What a winged-helix surface asks of a nanobody

The target is a transcriptional regulator of the BlaI/MecI/CopY family from Actinomycetes, a family best known for repressors that control antibiotic resistance genes. The site chosen here is awkward: oily residues on two strands and a loop sit among charged ones, with helix ends nearby. A binder has to cover the grease without stranding the charges. The binder is a nanobody that reaches the site with two loops, CDR2 and CDR3.

Target sequence: MFGLGERESAIMDVLWTAERPMKVREVLDSLEGRRLAYTTVMTILDNLHRKEWVQRAMGGLAYRYVPAFSREEAAARALRQVLQASGDPDGALLYFAESATDRESELLRAALGKKQRRS
Starting nanobody: QVQLVESGGGLVQAGGSLRLSCAASRRLPANWSVAWFRQAPGKEREFVAKIFLRYDLPTYGDSVKGRFTISRDKGKNTVYLQMDSLKPEDTAVYYCAAVDRPVNNLSESSFDYWGQGTQVTVSS

The predicted pose of the binder on its target:
């Protein structure tokens, strides 16, 4: 999801759900149904940090991790990547807009109306 | 698009304290990072501290850990650098910098907006 591997996505879901800084142990404990070692979770979090998917700070003796992006921001980044990879981003965007559902059209119209009024 | 203005610099004796302020011309969204850099005469700009605004999450350079504290006031669009236990080697022009994204590369090239700087002089 969002260009992340399955384990990376699961860890990001934990961080987004918690809405607070988390240590490696806390992340591990929240991954019920997955049999990951502490060092594996730590390695994945370090990789996510290098990819700038998370931020971290030392809290006592251990790092605490937070998402760098909200779920909504991550989704918007993924959409832009799909558009840019399409070979014709303008055409893809126009086709999406022309084929938008009623719900999507309402949301887009409201969001674009707000941008125009802010000047 | 964003203007940053530093204040609070001055002359202080070794062991003393100063608090620097960085006022932004508008509210910075949560996905922004704000940092302090410093430049001593004849040296390159050095990273001092950063705050990621979504969580007020601080990062510090090794030379200032335990002595400096970065914080912010959401209501005033202002980021602070509390500098305690000052040493003569802390003498520099201190710059506020900002960027509209999270950053883990703490070089000056990661930041797009810069203030004009405020002088801090620590006498021995």
């Amino acid at each position: 999801m969002f260009g992340l591997g399955e384990r990376e996505s699961a860890i990001m879901d934990v961080l987004w759900t918690a809405e607070r800084p988390m240590k490696v142990r806390e992340v591990l404990d929240s991954l019920e149904g997955r049999r990951l070692a502490y060092t594996t979770v730590m390695t994945i979090l370090d990789n996510l940090h290098r990819k700038e998917w998370v931020q971290r700070a030392m809290g006592g003796l251990a790092y605490r991790y937070v998402p760098a992006f909200s779920r909504e921001e991550a989704a918007a980044r993924a959409l832009r990547q799909v558009l840019q990879a399409s070979g014709d981003p303008d055409g893809a965007l126009l086709y999406f807009a022309e084929s938008a559902t009623d719900r999507e059209s309402e949301l887009l119209r409201a969001a674009l109306g707000k941008k125009q009024r802010r000047s | 698009q964003v203007q940053l203005v530093e204040s609070g610099g001055g002359l202080v004796q070794a062991g003393g304290s100063l608090r620097l302020s960085c006022a932004a011309s508008r509210r910075l969204p949560a996905n922004w990072s704000v940092a302090w850099f410093r430049q001593a005469p004849g040296k390159e700009r050095e990273f001092v501290a950063k705050i990621f605004l979504r969580y007020d999450l601080p990062t510090y350079g090794d030379s200032v850990k335990g002595r400096f504290t970065i914080s912010r006031d959401k209501g005033k669009n202002t980021v602070y650098l509390q500098m305690d236990s000052l040493k003569p080697e802390d003498t520099a022009v201190y710059y506020c910098a900002a960027v509209d994204r999270p950053v883990n590369n703490l070089s000056e090239s990661s930041f797009d907006y810069w203030g004009q700087g405020t002088q801090v002089t620590v006498s021995s």

Numbering simply runs along each chain, not by an antibody scheme. All structures and all changes in binding described here are computed; nothing has been measured.

In the starting model, CDR2 supplies K50, F52, R54, Y55 and L57, which lie along the target's strand residues Q55 to A57 and V66 to P67 and the loop at A68. CDR3 supplies P102, which packs on target Q55, A68 and F69, and N104, which hydrogen-bonds around target H49, E52, V54 and Q55. This is the first parent.

What does R54→L do in CDR2? The parent's R54 hydrogen-bonds to the backbone of target A68 and forms a salt bridge with target E73.

Prediction: The modelled interaction gets weaker, so the parent stays. The model gives no reliable placement for L54, so there are no new contacts to read. A likely factor is that leucine cannot pair with the charge on E73.

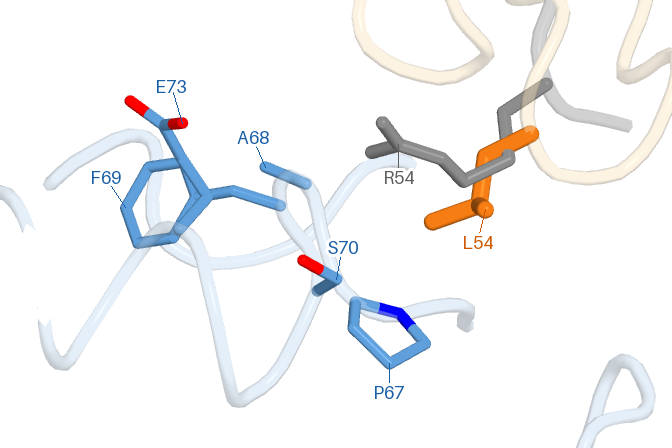
R54→L, with the old side chain in gray, the new one in orange and target residues P67, A68, F69, S70 and E73 in blue. Dashes in these pictures mark polar contacts in a single prediction; the text counts only contacts that most of the models share.

What if both loops change at once, with L57→Q in CDR2 and N104→H in CDR3? L57 packs on target Q55, R56 and A57. N104 hydrogen-bonds to H49, Q55 and the backbones of H49, V54 and E52.

Prediction: This design's modelled interaction becomes much weaker, and the parent is kept. Neither new residue can be placed with confidence. Polar glutamine may be a poor stand-in for oily leucine, but the pair cannot be untangled.

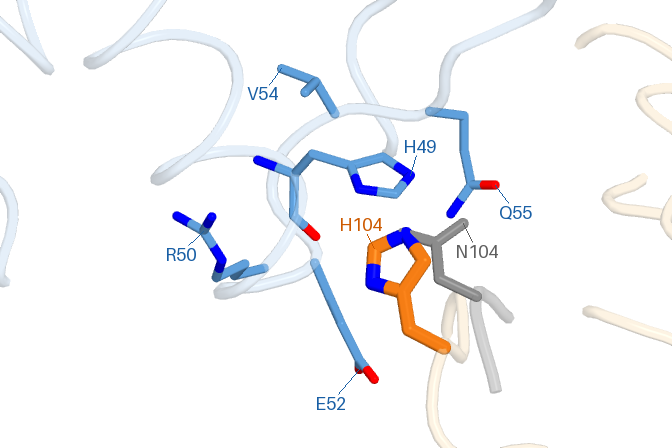
N104→H beside target residues H49, R50, E52, V54 and Q55.

Does a differently shaped oily residue suit position 54? The substitution is R54→I, again replacing the arginine that reaches the A68 backbone and E73.

Prediction: Weaker again in the model, and the parent is unchanged. I54 has no trustworthy position either. Like leucine, isoleucine has no charge to offer E73, which may be part of the cost.

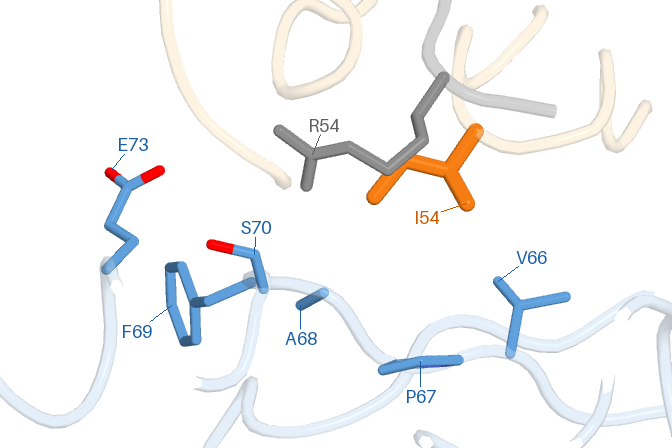
R54→I, with target residues V66, P67, A68, F69, S70 and E73.

Can CDR3 take P102→T together with N104→L? P102 packs on target Q55, A68 and F69, while N104 holds its hydrogen bonds around H49, V54, Q55 and E52.

Prediction: The modelled interaction gets much weaker, so neither substitution is kept. The new contacts are unresolved. Leucine's side chain cannot hydrogen-bond as asparagine's does, a plausible loss, though the threonine may matter as much.

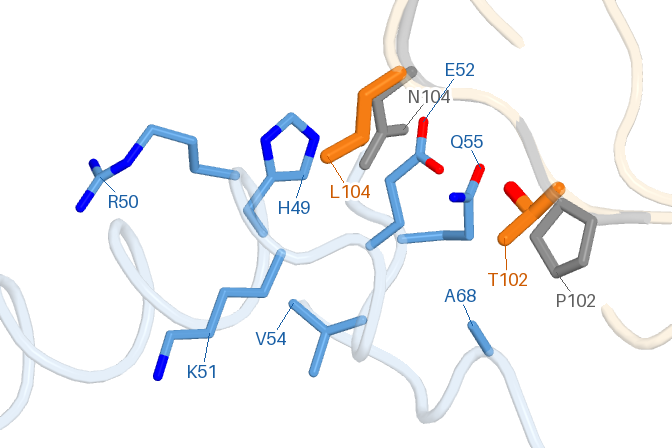
P102→T and N104→L laid onto the parent's pose, near target residues H49, R50, K51, E52, V54, Q55 and A68.

What do two new charges do, T59→E in CDR2 and N104→K in CDR3? T59 only grazes target R56. N104 is the same hydrogen-bonding asparagine as before.

Prediction: The modelled interaction gets stronger, and both substitutions carry forward into a new parent. K104 packs on target H49 and E52, and its side chain hydrogen-bonds to the backbone of target R50. E59 still just skims R56. Elsewhere, Y55 gains packing on E19, and L57 on P21 and V66. Each new charge lies near an opposite one on the target, E52 or R56, which may help; the two effects are not separated.

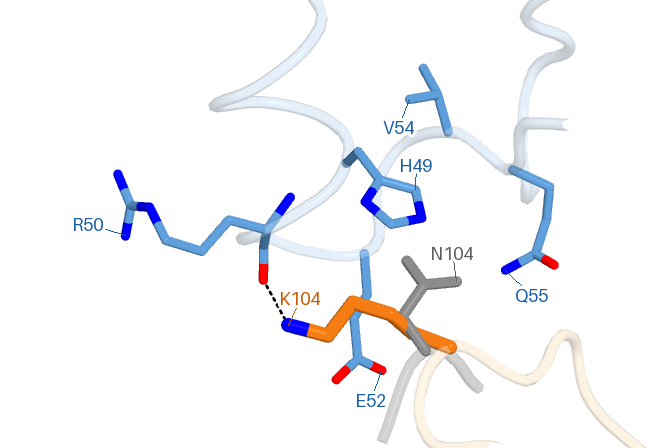
N104→K beside target residues H49, R50, E52, V54 and Q55.

How does R54→L fare in this new parent? Here R54 keeps its salt bridge with target E73 but no longer bonds to the A68 backbone.

Prediction: This time the modelled interaction gets stronger, and L54 joins the parent. It packs on target P67 and F69. Y55 gains a side-chain hydrogen bond to the backbone of W16, L57 gains packing on R64, and E59 on A57. There are losses too: K50 and the backbone of V103 each give up a hydrogen bond to Q55, and P102 no longer packs on A68. Oily contact with P67 and F69 probably outweighs the lost charge pair in this setting.

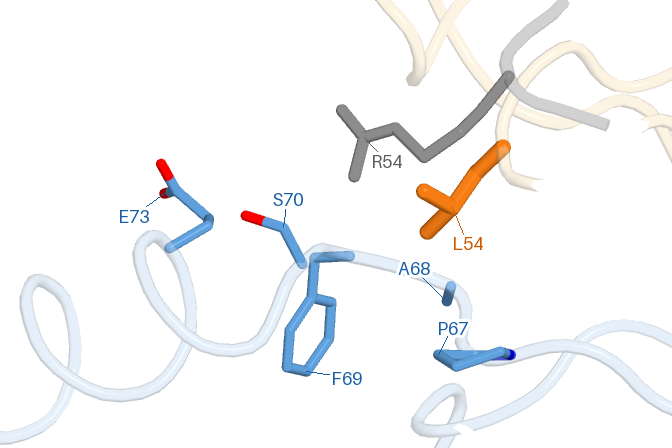
R54→L in the new parent, with target residues P67, A68, F69, S70 and E73.

Next, can P102→I and K104→R work together in CDR3? In this parent P102 packs on target Q55, and K104 packs on target H49.

Prediction: Much weaker in the model, so the parent stands. No dependable contacts emerge for either residue. Isoleucine is oily but lacks proline's rigid ring, which may matter to the loop; the arginine's share is unknown.

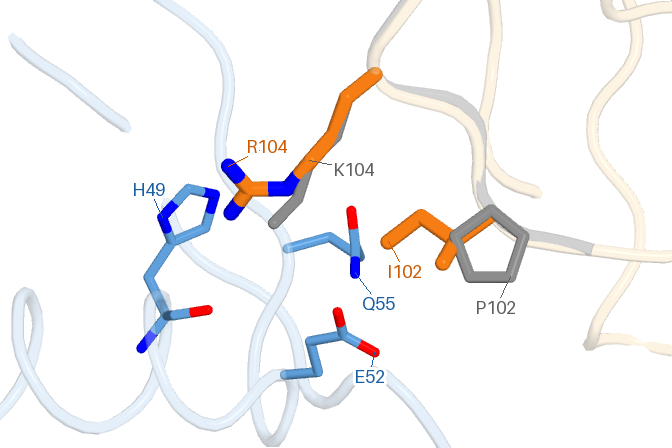
P102→I and K104→R laid onto the parent's pose, near target residues H49, E52 and Q55.

What happens with Y55→L in CDR2 and P102→G in CDR3? Y55 hydrogen-bonds to the backbone of target W16 and packs on E19, R20 and P67. P102 packs on Q55.

Prediction: The modelled interaction weakens greatly, and the parent is retained. Where the new residues would sit is unclear. Leucine has no hydroxyl to replace tyrosine's bond to W16, one possible cause among the two changes.

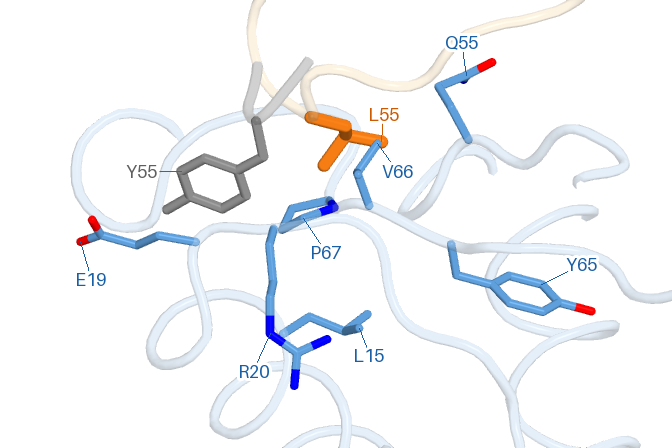
Y55→L laid onto the parent's pose, with target residues L15, E19, R20, Q55, Y65, V66 and P67.

Is a gentler change at 55 tolerated when its neighbour shrinks? The substitutions are Y55→F and L57→G. Y55 has the contacts just described, and L57 packs on target P21, Q55, R56, A57, R64 and V66.

Prediction: Again the modelled interaction is much weaker, and nothing carries forward. The model does not settle either residue. Glycine has no side chain to cover what L57 covered, a likely contributor, but phenylalanine's missing hydroxyl could also count.

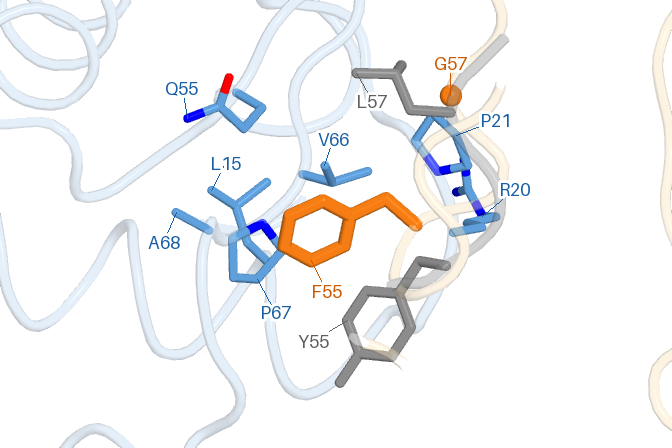
Y55→F and L57→G laid onto the parent's pose, near target residues L15, R20, P21, Q55, V66, P67 and A68.

What does P102→I do by itself? The proline packs on target Q55.

Prediction: The modelled interaction gets much weaker, and the parent keeps its proline. With no partner substitution, the drop belongs to isoleucine here. Its contacts are not resolved, but losing the rigid ring remains a reasonable suspect.

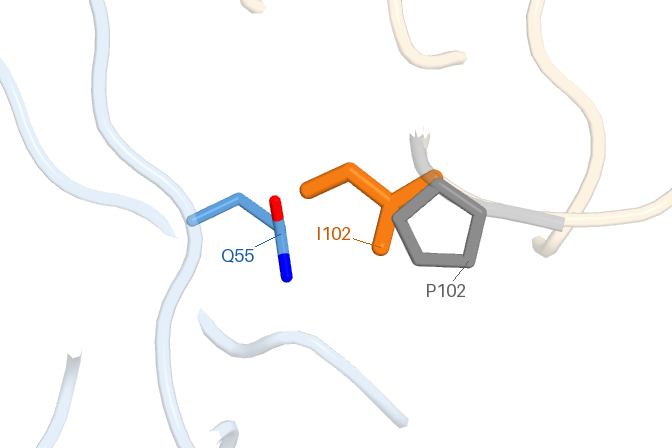
P102→I laid onto the parent's pose, beside target residue Q55.

What if K104→R comes with P58→T in CDR2? K104 packs on target H49, and P58 barely meets target A57.

Prediction: The modelled interaction gets stronger, and both substitutions enter the parent. R104 still packs on H49, and its side chain now hydrogen-bonds to Q55 and to the backbones of H49 and V54. T58 hydrogen-bonds to target R64 through both its backbone and its side chain. The added polar contacts probably help, though credit cannot be divided between the two.

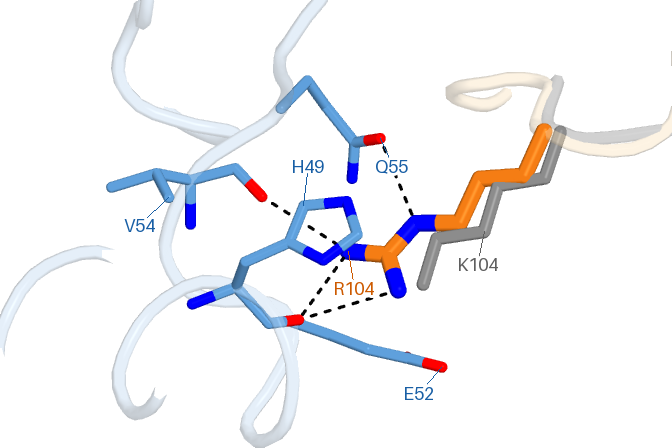
K104→R beside target residues H49, E52, V54 and Q55.

Could CDR2 accept Y55→K and L57→W? Y55 bonds to the W16 backbone and packs on E19, R20 and P67; L57 spreads over P21, Q55, R56, A57, R64 and V66.

Prediction: Much weaker in the model, so both original residues stay. Neither replacement finds a convincing place. Tryptophan is much larger than leucine and may not fit, while lysine gives up the aromatic ring; the pair leaves this open.

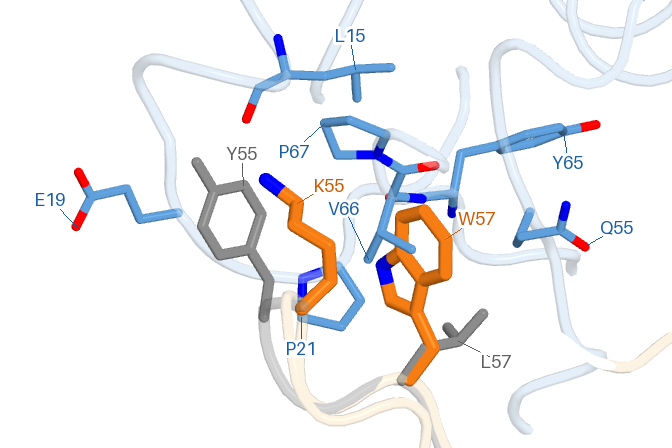
Y55→K and L57→W laid onto the parent's pose, with target residues L15, E19, P21, Q55, Y65, V66 and P67.

What follows from F52→L in CDR2 with R104→K in CDR3? F52 packs on target Q55, V66 and A68. R104 packs on H49 and hydrogen-bonds to Q55 and the backbones of H49 and V54.

Prediction: The modelled interaction becomes much weaker, and the parent is unchanged. The new contacts cannot be read. Lysine served at 104 in an earlier parent, so losing the aromatic ring at 52 may contribute, but this design does not isolate it.

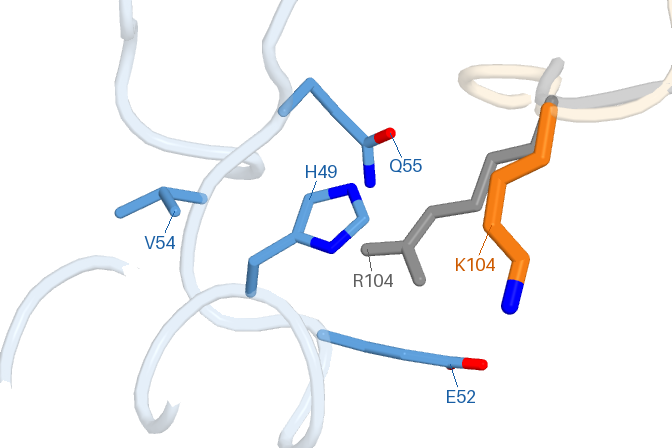
R104→K laid onto the parent's pose, near target residues H49, E52, V54 and Q55.

Would a long, charged side chain do at 102? The single substitution is P102→K, replacing the proline that packs on target Q55.

Prediction: The modelled interaction weakens greatly, and P102 stays. The lysine has no clear resting place. A flexible chain in place of a rigid ring is a likely problem.

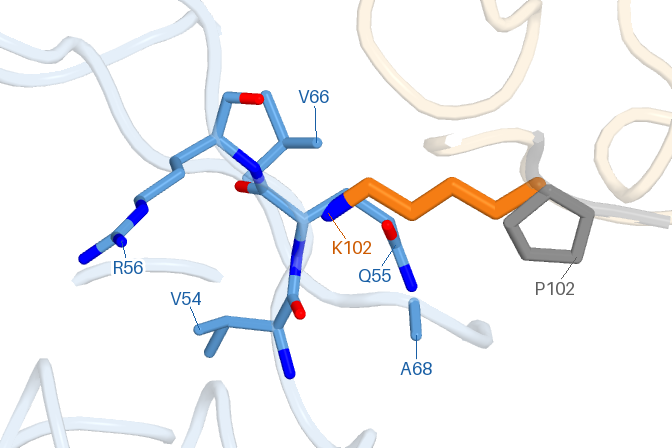
P102→K laid onto the parent's pose, with target residues V54, Q55, R56, V66 and A68.

And what of L54→I with Y55→R, side by side in CDR2? L54 packs on target P67 and F69, and Y55 makes its usual contacts with W16, E19, R20 and P67.

Prediction: Much weaker once more in the model, and the parent holds. No firm contacts appear for either residue. Arginine loses tyrosine's ring and puts a positive charge near target R20, which may hurt, though isoleucine's part is unknown.

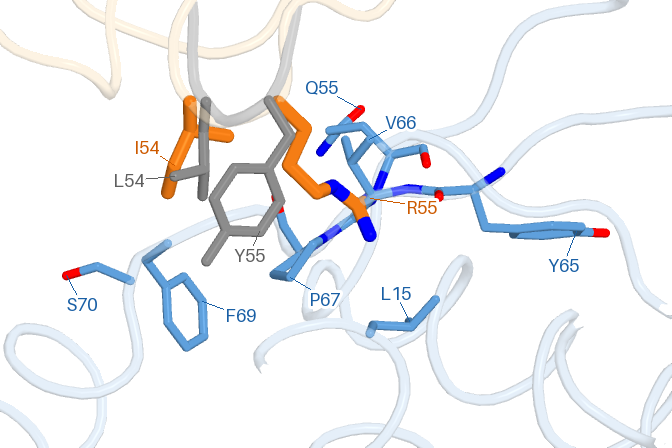
L54→I and Y55→R laid onto the parent's pose, near target residues L15, Q55, Y65, V66, P67, F69 and S70.

The best design overall is therefore the current parent, which carries R54→L, P58→T, T59→E and N104→R relative to the start. Its modelled interaction is much stronger than the starting nanobody's.

Final nanobody: QVQLVESGGGLVQAGGSLRLSCAASRRLPANWSVAWFRQAPGKEREFVAKIFLLYDLTEYGDSVKGRFTISRDKGKNTVYLQMDSLKPEDTAVYYCAAVDRPVRNLSESSFDYWGQGTQVTVSS

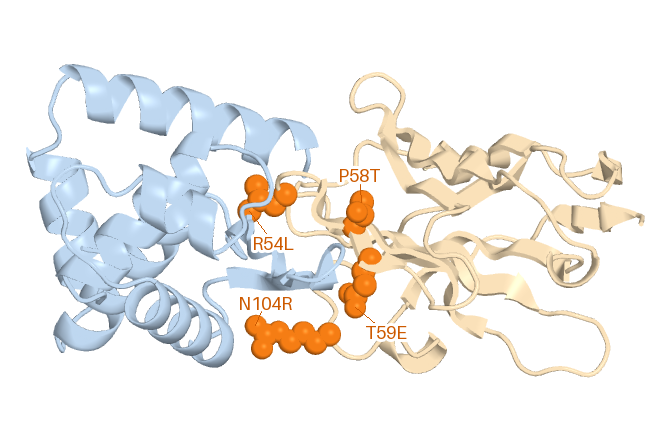
The whole final complex, with the target in pale blue, the binder in pale orange and the side chains that differ from the start as orange spheres.

What does this target want from a binder? The predictions favor an oily, aromatic-rich CDR2 lying over the strands. F52 covers Q55, V66 and A68, L57 reaches from P21 across to V66, and Y55 adds a hydrogen bond to the W16 backbone. Every change tried at these three positions came out much weaker, but always with a partner, so keeping them is sensible rather than proven.

Position 54 depends on its surroundings. Leucine weakened the starting design yet strengthened the later parent, where it packs on P67 and F69. A failed substitution can merit a second look once its neighbours change.

In CDR3, the clearest advice is to keep P102: isoleucine and lysine each failed alone, and threonine and glycine failed in pairs. At 104, the predictions favor a long, positively charged side chain that can hydrogen-bond near H49, with arginine in the best design; leucine and histidine appeared only in designs that fared badly. At the edge of CDR2, T58 bonding to R64 and E59 near R56 suit the site's positive charges, though each arrived with a change at 104, so their own worth is unsettled.